# Designing a Minibinder Against a Butirosin Biosynthesis Protein H Domain

The target is the butirosin biosynthesis protein H N-terminal domain-containing protein from Chloroflexota.

Target sequence: MTLPLVPFEGRMSYCLIKSLQMVLAHQGHTYPVEWLECVSGEPFGFVYIRDKQSFFAVDGYVYHRAGEHLLRTLNYSYTYTSSQDDAAALASLEDALKSGPVVAGMLDMGYLTYIPNHTQLYGSDHAIVVLALQPDAVIVHDPAGYVATPLSLSDFLAAWQRDIYTGKPYGLWQIGAQGKPPTEEEIWEKTLARARENVAWEAGELFPGGPTAFYGPTAMRTLAGDLQAWPEIDLGPLPYFSWQVSAQRCLDSAFFLREKLPAAAAIRWEECQLYGQLQHVSAANERAALPELLERLAEREEEFIAALV

Starting binder sequence: MRGRELTFNILGREIILKGIDYESEEQLAQFRELPDEGLREIYQELYAAGDTEAIIHLMNIYFYLKENDR

Computed backbone of the complex, before any changes:
């Protein structure tokens, strides 16, 4: 039984790419966010980070410079900087805003007090667009759905100063001019090269002395085995984030690939459907079904990697 | 870990983890030639101290070098 491939609207996450999209759009350069996410390379590669009694897994390469890869591929000049303290950070922000909106990221979402449940979000990385700096506040567009929203300066600085995985304290993105616009073929080739790199990662310590990271089909099967071995483990972010964003990435990459690599696209659509099933059984508390679905996902990922080459 | 500076004696070398932009040459030069054994020792000290900010900073240095070093 084959389901029709229908476009989806209602994307969650993609916070850095959405924030960069808004700045680019302000400069007169409009792009679909799902296309930008694919060009960044983010949808390609599955990771499972095993830690004793907690774990994280998602479709998408977690520890990379997707924003920089996107901007370089499209041939935009940019800066991505940090600062030593609040005063230096605010001076940089004030100066940068003279040329237009900027991206602040990564931030700790727990300090974004315009979000009603922010106290449940400490440690969650996020990116936002800063529109203006006022004496006691910044005005922001947050891709999580908060528009032209004031955030007190003290709360903003608390969010912005945090050491965040794959980010910088006081991280500030400024997008400059585009050089020679790349051809569609140049964009395609760079995107495919990144995708092939991302699916080729091998298991090992995430960091010397740190937890083990598994990738691709091995990761899917290792997670399946762990869920069987630890039947009482908290699923954590899997049904609240991981299955949903993974399905999004699979669908978006299926559309991205369909004209030039239709076999690979068809497999991504099948993986998208498996993530939907993973979401369903997780929400229904049918936990025993997860390992078999993950094994089927691993088989599809093996086929996808082969079709990508 | 901004504004801080931590000093380690690792494999006969003095290694300084600085609370500056981890992509700066000043910071990267401290770690470019440090083998994984040395990184493990620094991580173990930071973990024992519960210094989460420094651990994140160290990890970001490692990931940057790994992605830009062959």
């Amino acid at each position: 039984m084959t389901l029709p491939l229908v476009p989806f609207e209602g994307r969650m996450s993609y916070c850095l790419i959405k924030s960069l999209q808004m700045v680019l759009a302000h400069q007169g350069h409009t792009y679909p966010v799902e296309w930008l996410e694919c060009v960044s390379g983010e949808p390609f590669g599955f990771v499972y980070i095993r830690d004793k009694q907690s774990f994280f897994a998602v479709d998408g390469y977690v520890y990379h410079r997707a924003g920089e890869h996107l901007l370089r591929t499209l041939n935009y000049s940019y800066t991505y900087t940090s600062s030593q303290d609040d005063a230096a950070a605010l001076a940089s922000l004030e100066d940068a805003l003279k040329s237009g909106p900027v991206v602040a990221g990564m931030l700790d979402m727990g300090y974004l007090t315009y979000i009603p449940n922010h106290t449940q979000l400490y440690g969650s990385d996020h990116a936002i667009v800063v529109l203006a700096l006022q004496p006691d506040a910044v005005i922001v567009h947050d891709p999580a759905g908060y528009v032209a929203t004031p955030l007190s300066l003290s709360d903003f600085l608390a969010a912005w100063q945090r050491d965040i995985y794959t980010g910088k304290p006081y991280g500030l993105w400024q997008i400059g001019a585009q050089g020679k616009p790349p051809t569609e073929e140049e964009i395609w080739e760079k995107t495919l090269a990144r995708a092939r790199e991302n699916v080729a990662w091998e298991a090992g310590e995430l960091f010397p002395g740190g937890p083990t990271a598994f990738y691709g089909p091995t990761a899917m099967r290792t997670l399946a085995g762990d869920l069987q071995a630890w039947p009482e483990i908290d699923l954590g972010p899997l049904p609240y984030f991981s299955w949903q964003v993974s399905a999004q990435r699979c669908l978006d990459s299926a559309f991205f690939l369909r004209e030039k690599l239709p076999a690979a696209a068809a497999i991504r659509w099948e993986e998208c459907q498996l993530y939907g099933q993973l979401q369903h059984v997780s929400a229904a508390n049918e936990r025993a079904a997860l390992p078999e679905l993950l094994e089927r996902l691993a088989e599809r990922e093996e086929e996808f990697i082969a079709a990508l080459v | 870990m901004r504004g801080r500076e931590l000093t380690f004696n690792i494999l006969g070398r003095e290694i300084i983890l600085k609370g500056i932009d981890y992509e700066s040459e000043e910071q990267l030069a401290q770690f470019r030639e440090l083998p994984d054994e040395g990184l493990r020792e620094i991580y173990q000290e930071l973990y024992a101290a519960g210094d989460t900010e420094a651990i994140i900073h160290l990890m970001n240095i490692y990931f940057y070098l790994k992605e830009n070093d062959r």

All structures and binding effects here are computed predictions, and none has been tested at the bench.

## 1. G19L, I56N, F63Y

Problem: Do the binder swaps G19L, I56N and F63Y leave the target bound more firmly in the model?

Solution: No, the prediction is less firmly, so the starting design remains the parent sequence. Ile56, in the binder's third helix, rests against target Asp163, Ile164 and Tyr165, whereas polar asparagine finds no lasting partner. Binder Tyr63 hydrogen-bonds to the target's Leu206 backbone but leaves target Tyr63 and Tyr165. Binder Leu19 makes no stable contact. Lost packing probably outweighs the new bonding.

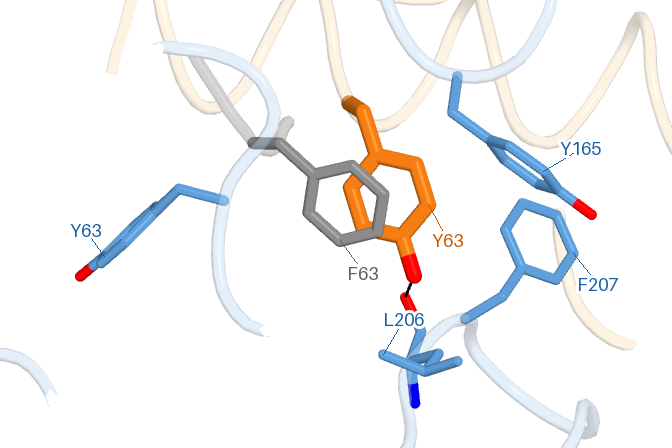
F63Y, with the old side chain gray, the new one orange, and target Tyr63, Tyr165, Leu206 and Phe207 blue. Dashes in these pictures mark polar contacts in a single prediction; the description keeps to bonds found in a majority of the models.

## 2. D21W, E23N, I56F

Problem: Does the D21W, E23N, I56F variant show enhanced predicted affinity over the parent sequence?

Solution: No, predicted affinity is greatly diminished, and no reliable pose emerges. The binder's loop residues Asp21 and Glu23 form salt bridges with target Lys168, and Glu23 also pairs with target Arg65. Removing both charges may undo this anchor, though the bulkier binder Phe56 could contribute.

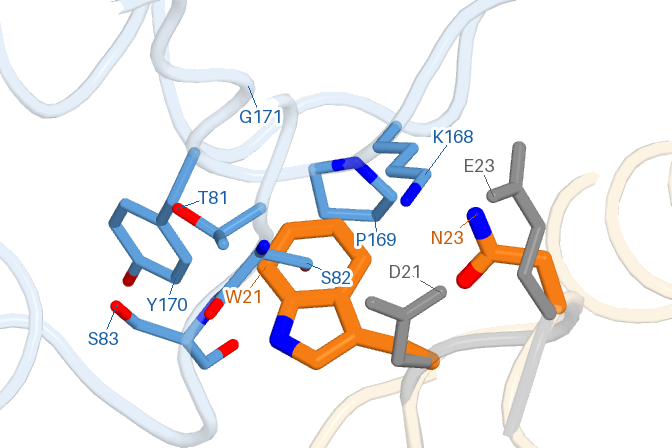
D21W and E23N, laid onto the parent's pose, near target Ser82 and Lys168.

## 3. N60L, F63W, E67L

Problem: With N60L, F63W and E67L, would the binder be expected to lose grip?

Solution: Yes, its predicted grip loosens. Binder Asn60 hydrogen-bonds to the backbone of target Ile164, Thr166 and Gly167. Leucine's side chain cannot do this, and instead leans on target Tyr165. Binder Trp63 and Leu67 both reach target Trp201, but the added hydrophobic contact apparently fails to compensate.

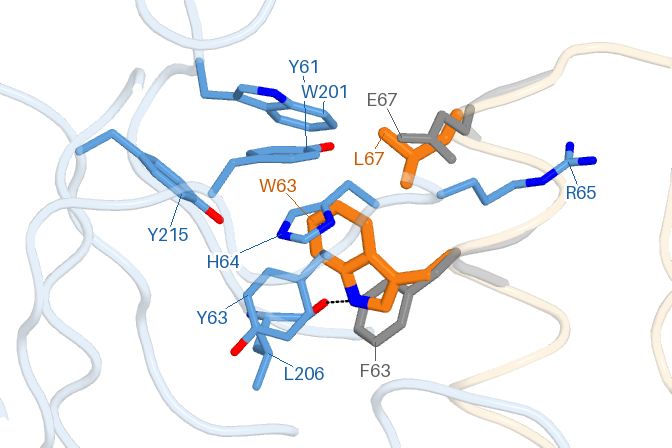
F63W and E67L beside target Tyr63, His64, Trp201 and Leu206.

## 4. R40L, L58A, E67F

Problem: What do you think: is the modelled target held more firmly after R40L, L58A and E67F?

Solution: No, far less firmly by prediction, with no trustworthy placement. Arg40, in the binder's second helix, pairs with target Glu205, while binder Leu58 and Glu67 touch target Phe207 and His64, respectively. The swaps remove a salt bridge, shrink a hydrophobic side chain and replace an acid with a ring. Any of these could matter.

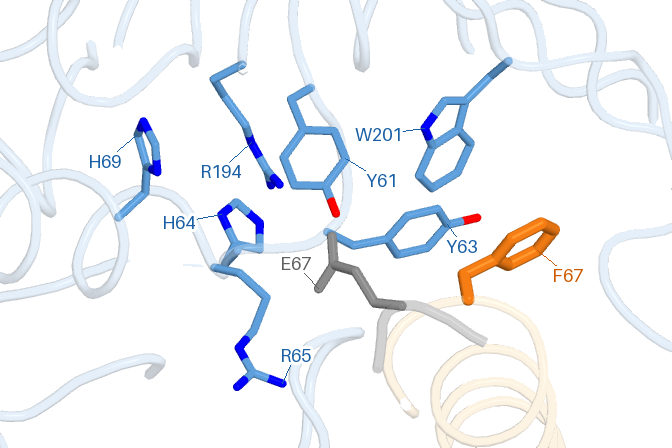
E67F near target Tyr63, His64, Arg65 and Trp201.

## 5. L58F

Problem: Does L58F alone enhance computed affinity?

Solution: No, computed affinity is diminished. Binder Leu58 sits against target Phe207, which the larger phenylalanine only grazes. Hydrogen bonds from binder Tyr22 and Asn60 to the target backbone are also lost, suggesting that the ring disturbs the wider fit.

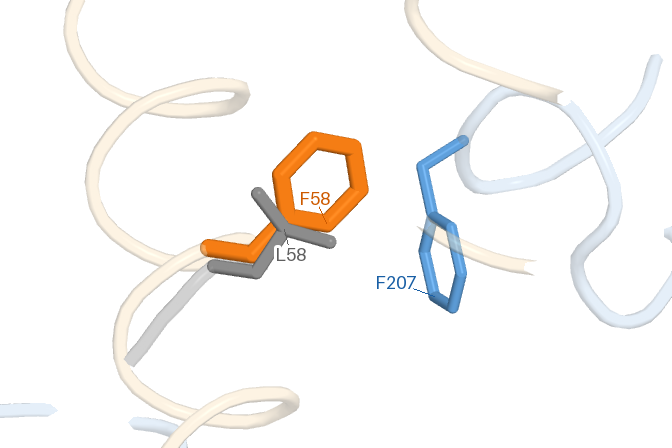
L58F beside target Phe207.

## 6. R2S

Problem: If the R2S variant were made, would its predicted grip weaken?

Solution: No, its grip is predicted to tighten, and it becomes the parent sequence. Arg2, in the binder's opening loop, forms a salt bridge with target Asp86 and hydrogen bonds with Gln161 and Tyr170. Serine merely brushes this patch, but binder His57 gains a hydrogen bond to target Asp163, and binder Glu67 meets target Arg65. A smaller residue may let the third helix settle better.

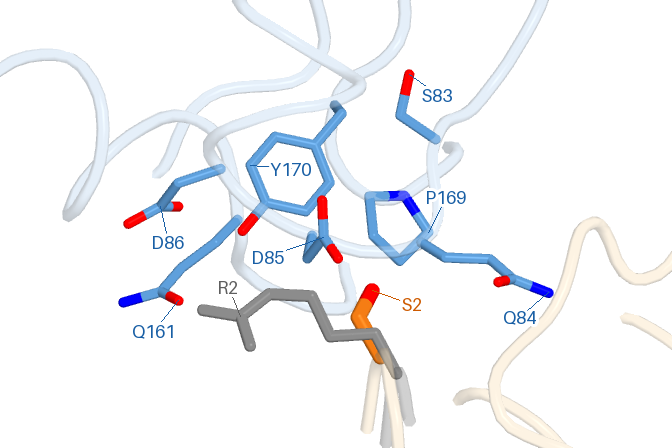
R2S near target Gln84, Asp86, Gln161 and Tyr170.

## 7. I20R

Problem: Would you expect I20R to leave the target bound more firmly than the parent sequence does?

Solution: No, predicted binding is far less firm. Binder Ile20 lies in a loop against target Gln84. Arginine instead hydrogen-bonds to target Gln161 and Tyr170, while binder Met1 and Glu53 lose contact with target Asp163. As with binder Arg2, reaching this patch may compromise the fit elsewhere.

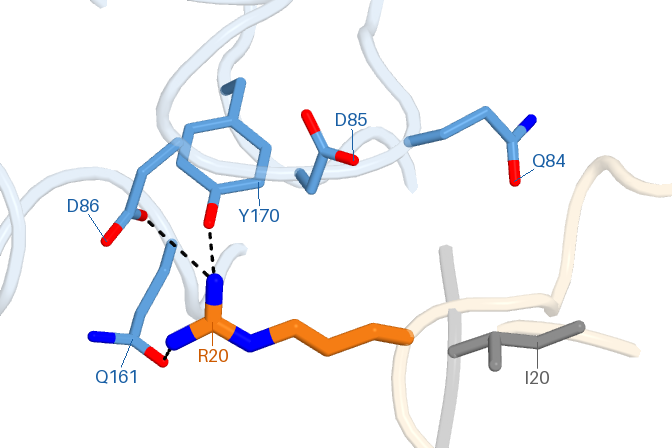
I20R, with the old binder laid onto the new pose, near target Gln84, Gln161 and Tyr170.

## 8. E23Y, Y43R, E67D

Problem: Is modelled affinity enhanced by E23Y, Y43R and E67D?

Solution: No, modelled affinity falls sharply, and the pose is uncertain. Binder Tyr43 covers target Phe207, Gly209 and Gly210, an uncharged surface that probably suits a ring better than arginine. The variant also gives up binder Glu23's salt bridge to target Lys168 and shortens the acid touching target Arg65.

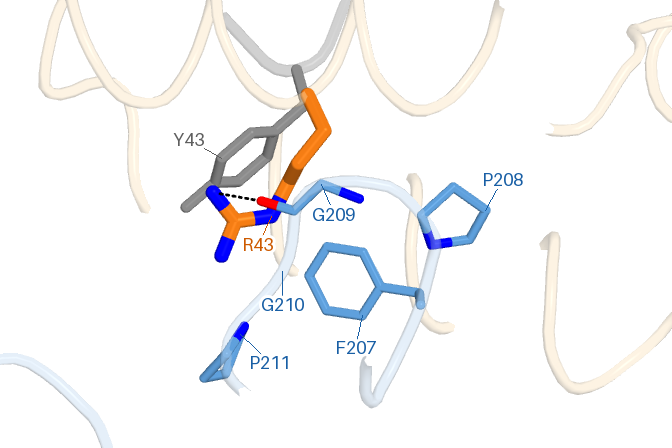
Y43R beside target Phe207, Pro208, Gly209 and Gly210.

## 9. I56K, E67Q

Problem: Would I56K with E67Q cost the binder grip in the model?

Solution: Yes, its predicted grip loosens greatly, leaving no convincing complex. Lysine puts a charge where binder Ile56 nestles against target Asp163 and Ile164. Despite the nearby acid, this spot may prefer a hydrophobic side chain. Neutralizing binder Glu67 beside target Arg65 could also hurt.

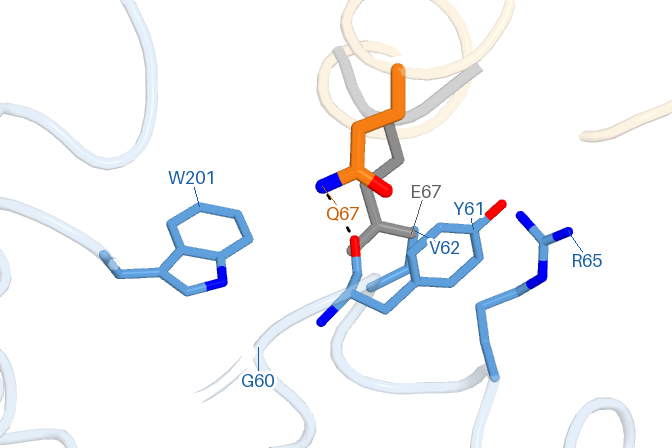
E67Q near target Val62, Arg65 and Trp201.

## 10. G3R, Y22I

Problem: I wonder, do G3R and Y22I make predicted binding firmer?

Solution: No, it is predicted to be much less firm. Arg3, on the binder's first strand, bonds to target Asp86 and Tyr170, while contacts with target Asp163 and Ile164 slip away. Binder Ile22 bonds to the target's Gly167 backbone but lacks tyrosine's contact with Lys168. Arginine at this patch is again a suspect, though it is not isolated here.

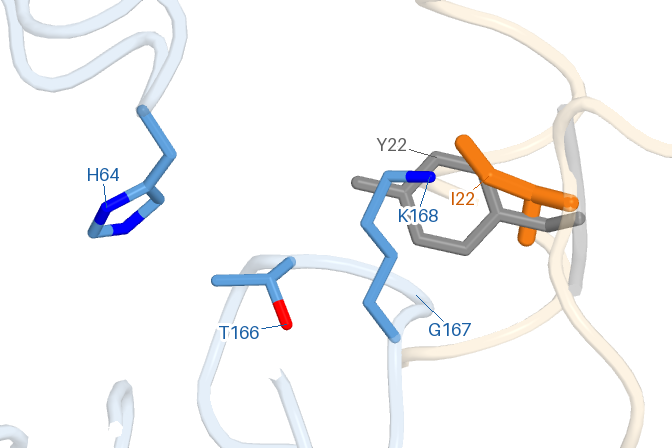
Y22I beside target Thr166, Gly167 and Lys168.

## 11. E53D, F63R

Problem: Does the E53D, F63R variant have higher computed affinity than the parent sequence?

Solution: Yes, computed affinity is enhanced, and both swaps carry forward. Binder Asp53 keeps the salt bridge to target Arg162. Binder Arg63 lies along target His64, Tyr165 and Thr166, whose polar groups may welcome it. Binder Ile56 and Asn60 gain packing against target Tyr165, although the salt bridge to target Glu205 is lost. Neither swap can take sole credit.

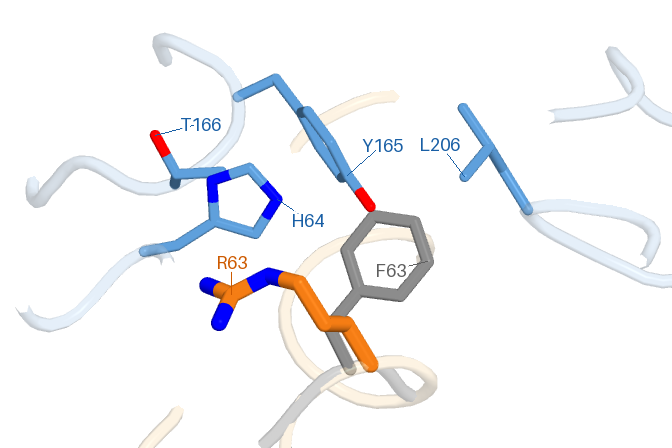
F63R among target His64, Tyr165, Thr166 and Leu206.

## 12. D21E, R63P

Problem: If D21E and R63P were introduced, would the modelled grip slacken?

Solution: Yes, the modelled grip slackens drastically, with no dependable pose. Proline removes binder Arg63's contacts and probably distorts the third helix. D21E keeps its charge, but the extra length might misalign the pairing with target Lys168.

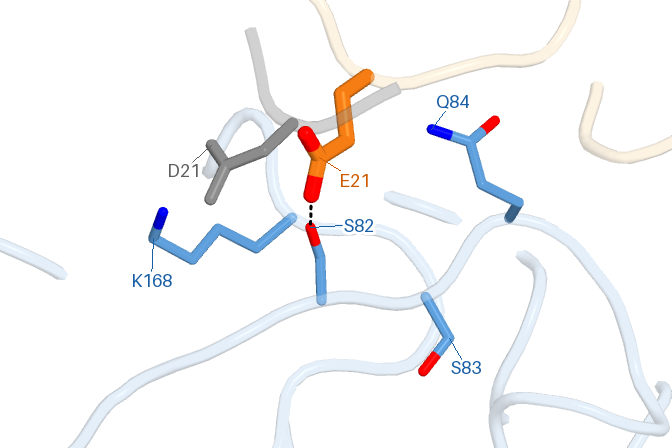
D21E near target Ser82, Gln84 and Lys168.

## 13. S2P, Y43F, Y47W

Problem: What is your guess: do S2P, Y43F and Y47W hold the target more firmly in the model?

Solution: Yes, more firmly by prediction, and all three join the parent sequence. Binder Pro2 fits against target Gln84, Pro169 and Tyr170, where serine had settled against Tyr170 alone. Binder Phe43 meets target Phe207 and Pro208, and binder Arg40 regains target Glu205. Binder Trp47 loses tyrosine's hydrogen bond to target Lys52 and only skims target Phe207. Better nonpolar packing may explain the combined gain.

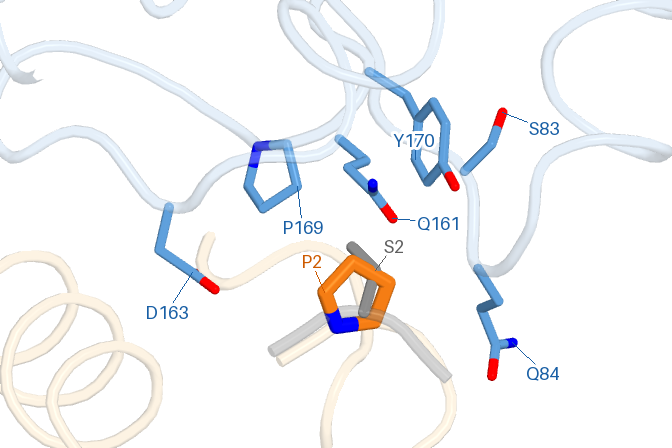
S2P beside target Gln84, Pro169 and Tyr170.

## 14. Y22K, L39A, R40L

Problem: Is predicted affinity enhanced in the Y22K, L39A, R40L variant?

Solution: No, predicted affinity is severely diminished, and the binder cannot be placed with confidence. Binder Leu39 and Arg40 both contact target Pro208, so the swaps likely thin that packing while removing the charge that pairs with target Glu205. Binder Lys22 may also repel target Lys168.

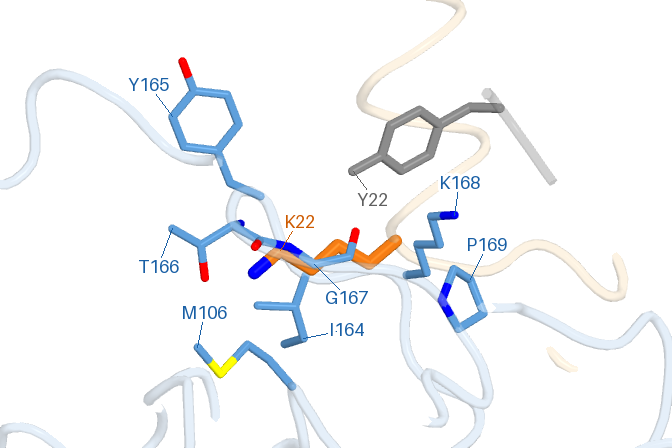
Y22K, laid onto the parent's pose, near target Gly167 and Lys168.

## 15. Y22H, Y62E, R63H

Problem: Would a variant with Y22H, Y62E and R63H be expected to lose grip?

Solution: Yes, its expected grip is far looser, and its position is unresolved. Binder Tyr62 lies on target Leu206, Phe207 and Pro208, probably a poor home for glutamate. In this parent, binder Arg63 hydrogen-bonds to target Tyr165, Tyr215 and the Val62 backbone, a network histidine may be too short to span. Binder His22 also offers target Lys168 a smaller ring.

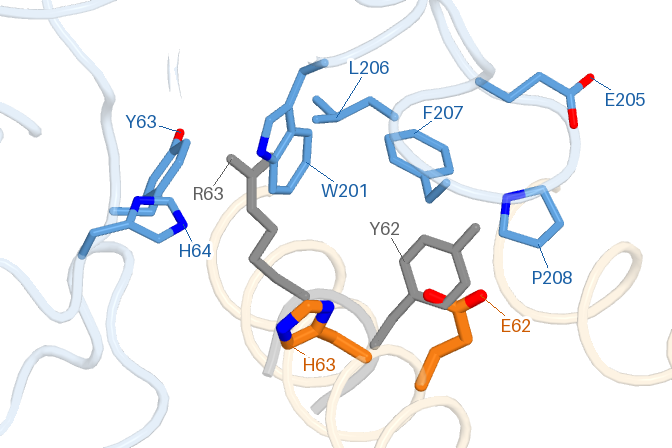
R63H and Y62E near target His64, Trp201, Leu206 and Phe207.

## What the target wants

The best design carries R2P, Y43F, Y47W, E53D and F63R, and is predicted to bind far better than the start, with a confidently modelled interface.

Final binder sequence: MPGRELTFNILGREIILKGIDYESEEQLAQFRELPDEGLREIFQELWAAGDTDAIIHLMNIYRYLKENDR

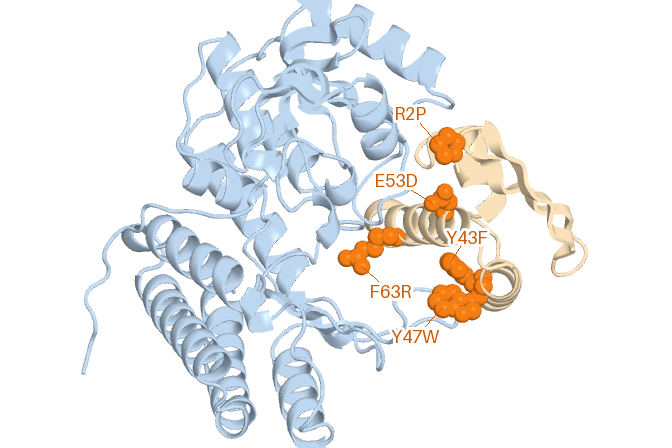
The final complex, with the target pale blue, the binder pale orange and side chains that differ from the start as orange spheres.

The predictions favor hydrophobic binder residues around target Leu206, Phe207 and Pro208, namely Leu39, Phe43, Met59 and Tyr62. Along the target's loop from Asp163 to Gly167, they favor binder Ile56 for packing and Asn60 for hydrogen bonds to the backbone. Binder position 63 appears to suit the long, polar reach of arginine.

The favored design also matches charges: binder Asp21 and Glu23 face target Lys168, binder Arg40 faces target Glu205, and binder Asp53 faces target Arg162. These preferences are inferred mostly from contacts and combined swaps.

Single swaps give clearer support for a compact residue at binder position 2, isoleucine over arginine at 20, and leucine over phenylalanine at 58. The predictions discourage arginine reaching toward target Tyr170, charges at binder positions 43, 56 and 62, and proline at binder position 63. New hydrogen bonds seem worth little when they unsettle the rest of the interface.